The target was the RNA-binding protein KhpA from Clostridia.

Target sequence: MKDILETIVKHLVENQDAVKITEVTKPENENLIEFKVNVAKEDMGKIIGKQGKNARAIRTVMKSVAAKERKKVDIEFAE

Starting binder: SEDELFKLAYKEAKSPPVKIVILASRLLVRLAIRGGKKEARLVKKAVKANFKEAIKVAKEDGLPDEVRLARRMYRLALRQLNRIIQ

In silico complex, binder last:
């Protein structure tokens, strides 16, 4: 799951080396996976996309990937 | 090869929903190839959901070339997954 998200993000950004993905799972909800995606400031617009369409597409795809494993996913994009 | 067709389609795609679903499906099909029939059945459900949403968005945006590309790649992904399942 993390590898798919990382590959998608790295295809959208100019500075691939600045991409950091942190996975967080809280003990009280093991079925929820939280990702924090850090990108270079100049790449944030490429991740969000016009009218948020890139971020929405990423979340939609990752929701289906997580459902394959009977999980839910939440994604935060940060600079 | 079929993997190369996904690469070319990714470069051809113009809309983010279509580009992102093509890339994600390429990765998911590779997982199914390694994971066998059980994994391929799970991947097939995800691929169907992802392409149906991307096609819906491309239609809403009035992008018929993107719709055609997404449908073509959807059929390719399903063909690969069905070979593994059957």
């Amino acid at each position: 799951m993390k590898d798919i998200l990382e590959t998608i993000v790295k295809h959208l950004v100019e500075n691939q080396d600045a991409v950091k993905i942190t996975e967080v799972t809280k003990p009280e909800n093991e079925n929820l996976i939280e990702f924090k995606v850090n990108v270079a400031k100049e790449d944030m617009g490429k991740i969000i996309g016009k009218q948020g369409k890139n971020a929405r597409a990423i979340r939609t795809v990752m929701k289906s990937v997580a459902a394959k494993e009977r999980k839910k996913v939440d994604i935060e994009f940060a600079e | 090869s079929e993997d190369e067709l996904f690469k070319l389609a990714y470069k051809e795609a113009k809309s983010p929903p279509v580009k992102i679903v093509i890339l994600a499906s390429r990765l998911l099909v590779r997982l199914a190839i390694r994971g066998g029939k059980k994994e391929a059945r799970l991947v097939k459900k995800a691929v169907k959901a992802n392409f149906k949403e991307a096609i819906k968005v491309a239609k809403e945006d009035g992008l018929p070339d993107e719709v055609r590309l997404a449908r073509r790649m959807y059929r390719l992904a399903l063909r690969q997954l069905n070979r593994i399942i059957q």

Every structure and binding effect described here was computed, not measured.

The first variant put leucine in place of the binder's Val43 and phenylalanine in place of Asn50, both on helix 3. Predicted affinity decreased. Leucine lay against target Lys68 as valine had. Phenylalanine kept the contact with target Val61 and added Thr60, but gave up asparagine's hydrogen bond to Ser64, a plausible cost.

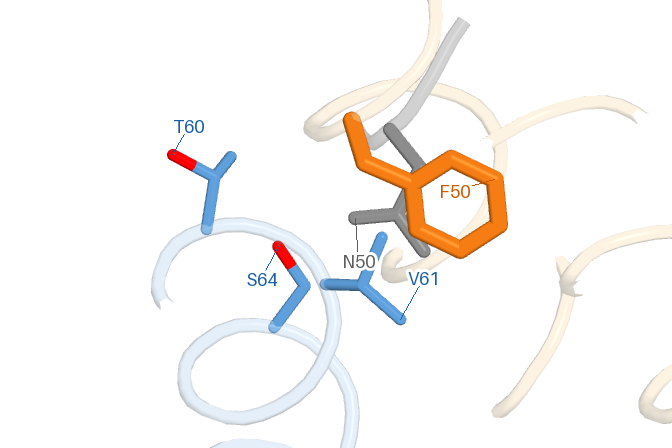
Phenylalanine (orange) in place of Asn50 (gray), with target Thr60, Val61 and Ser64 in blue. Throughout, dashed lines are the polar contacts of just the one model drawn; only those that persist from model to model count as bonds in the text.

With tryptophan in place of Ile20 on helix 2 and glutamine in place of Leu42 on helix 3, predicted affinity decreased sharply. Ile20 had nestled among target Ile8, Ala57, Ile58 and Val61, while Leu42 had met Lys68. The variant could not be placed reliably on the target. Tryptophan may have been too bulky for that hydrophobic patch, though glutamine could have contributed.

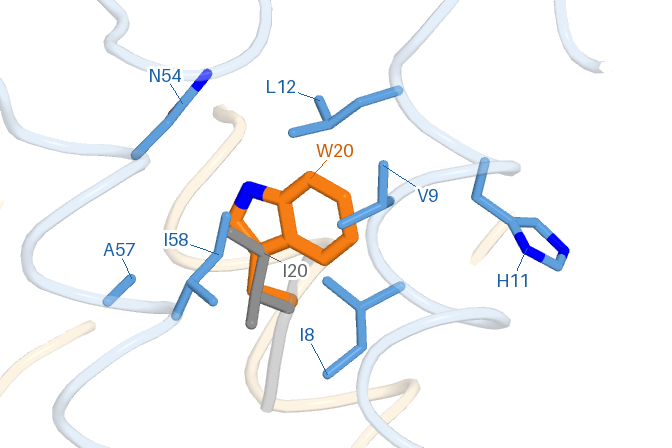
Tryptophan in place of Ile20, with target residues including Ile8, Leu12, Ala57 and Ile58.

Leucine in place of Ile20, aspartate in place of Val43 and threonine in place of Ala49 together decreased predicted affinity. Leucine held on to target Ala57 and Ile58 but lost Ile8 and Val61, and binder Leu28 left target Val65. On helix 3, aspartate formed a salt bridge with target Lys68 and threonine made fuller contact with Ser64, apparently too little to compensate.

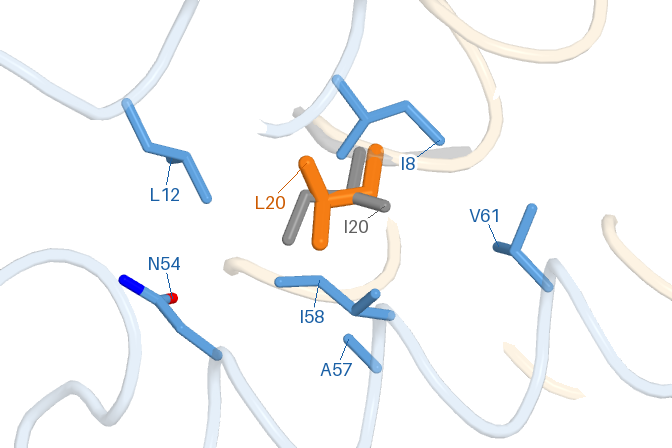
Leucine in place of Ile20, with target residues including Ile8, Ala57, Ile58 and Val61.

Isoleucine in place of Leu23, on helix 2, decreased predicted affinity. Leucine had touched target Thr7, Ile8 and His11, whereas isoleucine missed Thr7. The two side chains are equal in size, so branching closer to the backbone probably suited this spot less well.

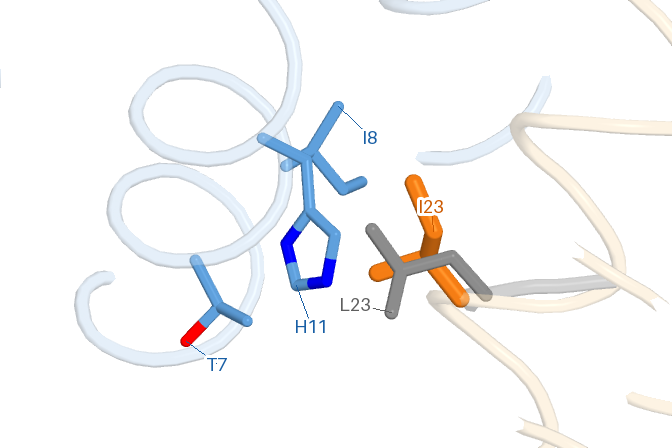
Isoleucine in place of Leu23, with target Thr7, Ile8 and His11.

The next variant combined phenylalanine in place of Leu27, tyrosine in place of Leu42 and tyrosine in place of Asp61. The decrease in predicted affinity was large. On helix 2, Phe27 retained target Ile4 but lost Thr7, and binder Ile20 traded target Ile58 for Asn54. The helix 3 tyrosines behaved like their predecessors, Tyr42 resting on target Lys68 and Tyr61 grazing Lys53. Disturbed packing along helix 2 was one possible cause.

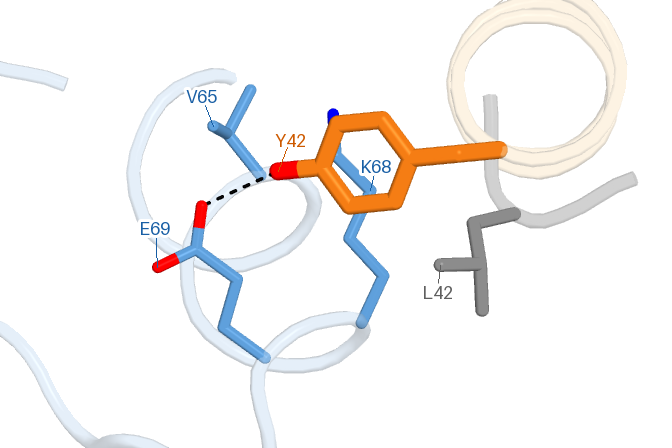
Tyrosine in place of Leu42, with target Val65, Lys68 and Glu69.

Arginine in place of Pro16 on helix 2, paired with tyrosine in place of Asp61, greatly decreased predicted affinity. Arginine kept proline's contact with target Asn54 and added Leu12. Binder Tyr61 and Pro17 settled against target Lys53, and binder Ile20 gained target Leu12 and Asn54, although binder Leu28 lost target Ile4. These changes, mostly gains, did not explain the result.

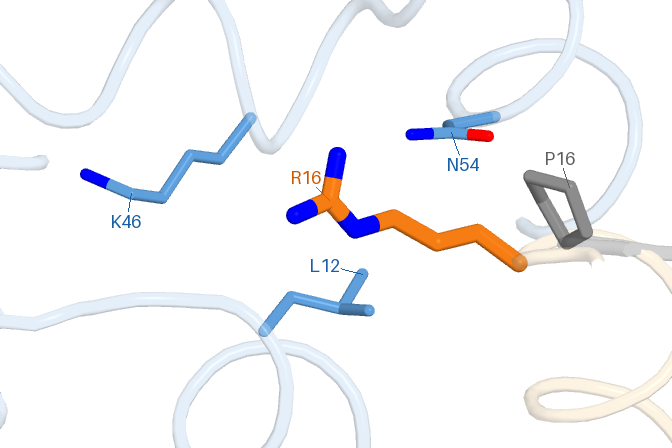
Arginine in place of Pro16, with target Leu12, Lys46 and Asn54.

Valine in place of Pro17, on helix 2, increased predicted affinity. Proline had only brushed target Ala57, while valine packed against it, and contact with target Asn54 passed from binder Pro16 to Ile20. A small hydrophobic side chain probably covered alanine's methyl group better. This variant succeeded the starting design as the running best.

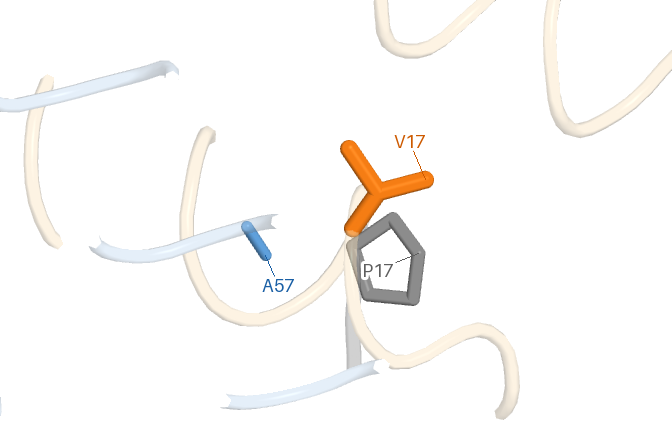
Valine in place of Pro17, with target Ala57.

With asparagine in place of Tyr10 on helix 1, predicted affinity decreased from the new running best. The tyrosine had leaned on target His11, which the shorter asparagine scarcely reached. Elsewhere, binder Val17, Ile20 and Leu23 picked up target Lys53, Leu12 and Thr7, respectively, and binder Leu28 lost target Ile4.

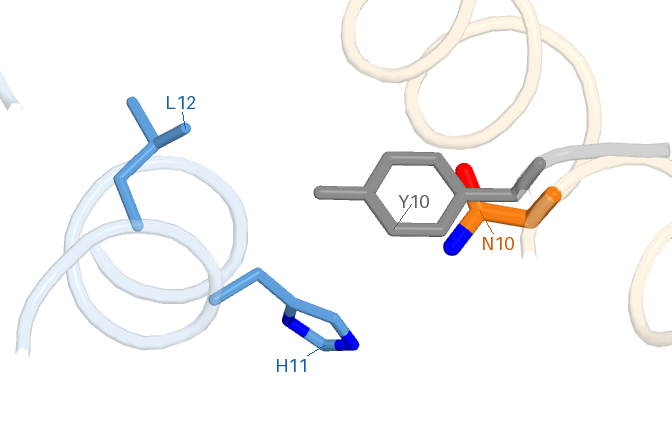
Asparagine in place of Tyr10, with target His11 and Leu12.

Glutamate in place of Lys7, also on helix 1, decreased predicted affinity. Neither side chain touched the target consistently, so the contacts left the cost of this charge reversal unexplained.

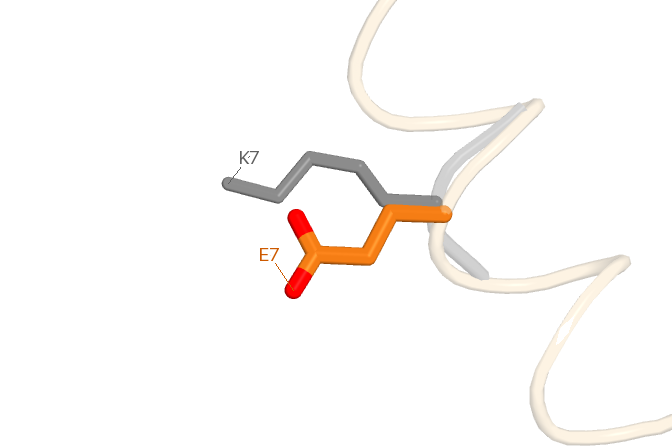
Glutamate in place of Lys7, with no target residue near enough to draw.

Leucine in place of Tyr10 left predicted affinity about the same, and tyrosine was retained. The contact with target His11 disappeared, and the other contacts shifted just as they had with asparagine. Losing His11 therefore could not by itself account for asparagine's result. Leucine, being more hydrophobic and more at home in a helix, may have supported the binder's fold better than asparagine did.

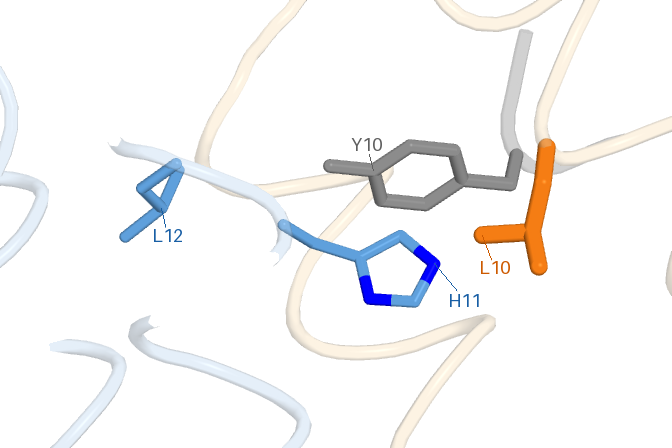
Leucine in place of Tyr10, with target His11 and Leu12.

Helix 3 then received glutamate in place of Leu42 and phenylalanine in place of Glu53, and predicted affinity increased. Glu42 lay along target Lys68 as leucine had, now offering an opposite charge, though no salt bridge appeared. Where Glu53 had met only target Thr60, the ring spread across Arg56, Ala57 and Thr60. Binder Leu28 lost target Ile4. The broader nonpolar packing seemed a likely benefit, but neither replacement was tested alone. Both were carried forward.

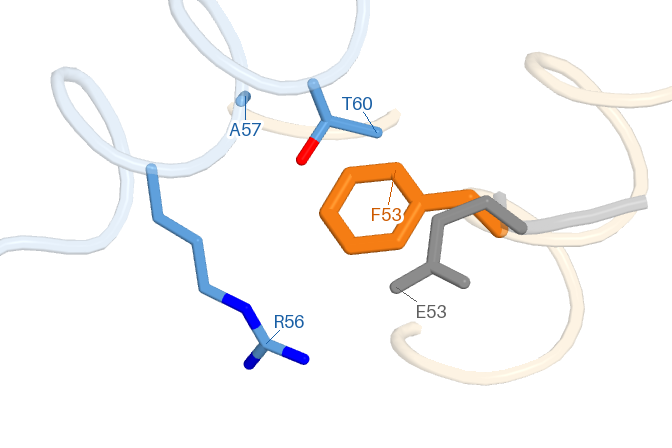
Phenylalanine in place of Glu53, with target Arg56, Ala57 and Thr60.

Aspartate in place of Asn82 made no appreciable difference to predicted affinity. This helix 4 position had no lasting contact with the target in either form, and the running best stood.

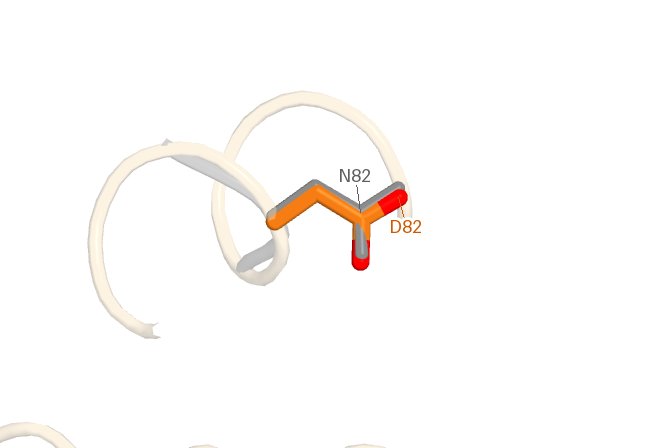
Aspartate in place of Asn82, with no target residue close enough to show.

Glutamate in place of both Val17 and Asn50 brought a steep decrease in predicted affinity. Valine had been covering target Lys53 and Ala57, while asparagine had touched Val61 and hydrogen-bonded to Ser64. No dependable bound arrangement emerged for the variant. Burying a charge against target Ala57 or Val61 may have been costly, but the two replacements could not be separated.

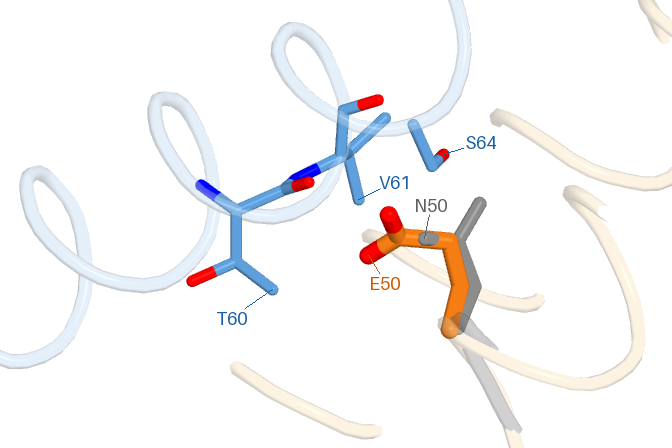
Glutamate in place of Asn50, overlaid on the earlier design's pose, with target Thr60, Val61 and Ser64.

When tyrosine was put in place of Val43, predicted affinity decreased. It rested on target Lys68 as valine had, and binder Leu31 gained target Ile4, so the contacts offered no clear reason. Leucine and aspartate here had also appeared in variants predicted to bind less well, hinting that compact, nonpolar valine fitted best.

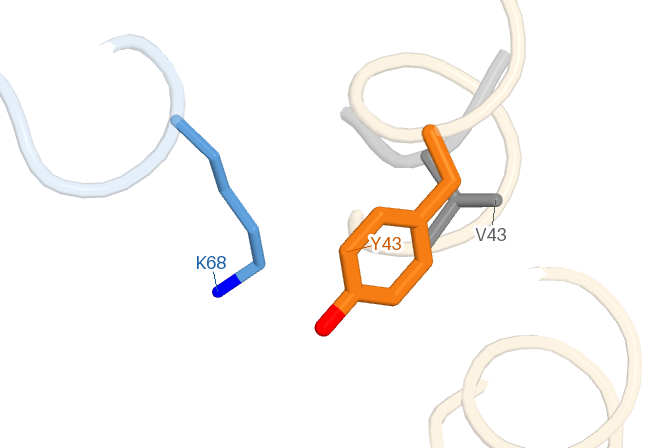
Tyrosine in place of Val43, with target Lys68.

Another variant carried glycine in place of Pro16, isoleucine in place of Val57 and arginine in place of Lys59. Predicted affinity increased, and all three joined the running best. Glycine, like proline, only skimmed target Asn54. On helix 3, Ile57 came just within reach of target Lys53 and Arg56, unlike valine, while position 59 stayed out of steady contact. Binder Tyr10 gained a hydrogen bond to the backbone of target His11, and binder Ile20 gained target Ile8 and Ile58. Removing proline may have let helix 2 seat better, although no replacement was isolated.

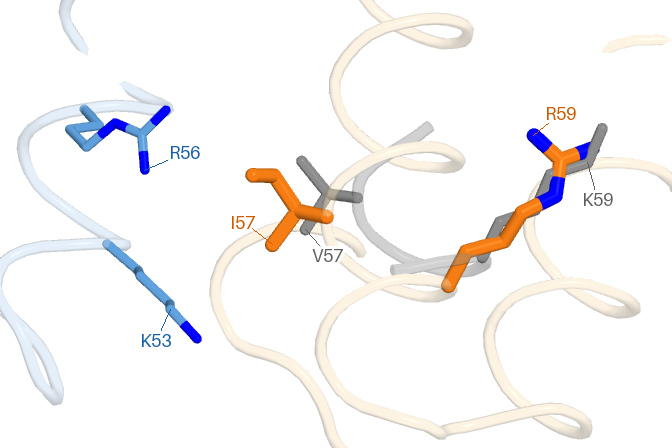
Isoleucine in place of Val57 and arginine in place of Lys59, with target Lys53 and Arg56.

Valine in place of Ile20, valine in place of Leu27 and tryptophan in place of Phe53 decreased predicted affinity by a wide margin. Val20 kept target Ile8, Leu12, Ala57 and Ile58 but lost Asn54, and binder Val17 came away from target Ala57. Val27 and Trp53 kept their predecessors' partners. Shorter side chains on helix 2 and a larger ring on helix 3 may together have loosened the fit.

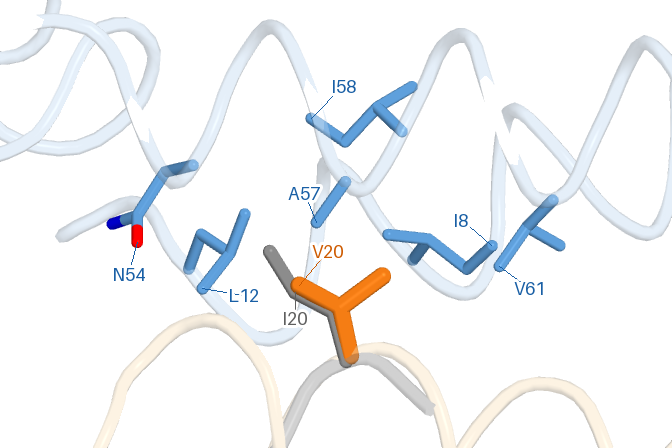
Valine in place of Ile20, with target Ile8, Leu12, Asn54, Ala57, Ile58 and Val61.

The best design overall carried Gly16, Val17, Glu42, Phe53, Ile57 and Arg59. Its predicted affinity was far above that of the starting design, and its interface was modelled with confidence.

Final binder: SEDELFKLAYKEAKSGVVKIVILASRLLVRLAIRGGKKEAREVKKAVKANFKFAIKIAREDGLPDEVRLARRMYRLALRQLNRIIQ

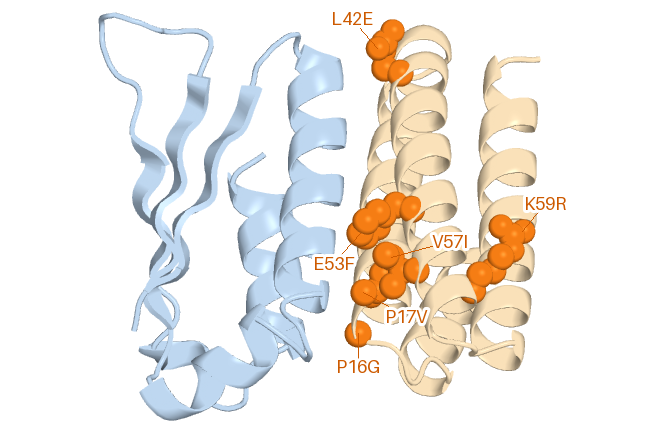
The whole final complex, with the target pale blue, the binder pale orange and side chains that differ from the start as orange spheres.

The predictions favored a closely fitted aliphatic face on binder helix 2. At its center, Ile20 met target Ile8, Leu12, Asn54, Ala57 and Ile58. Around it, Val17 covered target Lys53 and Ala57, Leu23 met target Ile8 and His11, and Leu27 met target Ile4 and Thr7. Binder Ala24 and Leu28 lay against target Val61 and Val65, respectively. On helix 1, Tyr10 engaged target His11, and leucine was tolerated in its place.

On helix 3, they favored mixed chemistry: aromatic Phe53 across target Arg56, Ala57 and Thr60, with small Ala46 and neutral, hydrogen-bonding Asn50 at target Ser64. Binder Glu39 and Asp61 formed salt bridges with target Lys68 and Lys53, respectively, and binder Glu42 and Val43 also flanked Lys68.

The predictions argued directly against isoleucine at binder position 23, tyrosine at 43, asparagine at 10 and glutamate at 7. On the weaker evidence of combined replacements, they also disfavored changing Ile20, Leu27 or Asn50, and placing arginine at 16, glutamate at 17 or tyrosine at 61. Side-chain shape appeared to matter more than added bulk or extra contacts.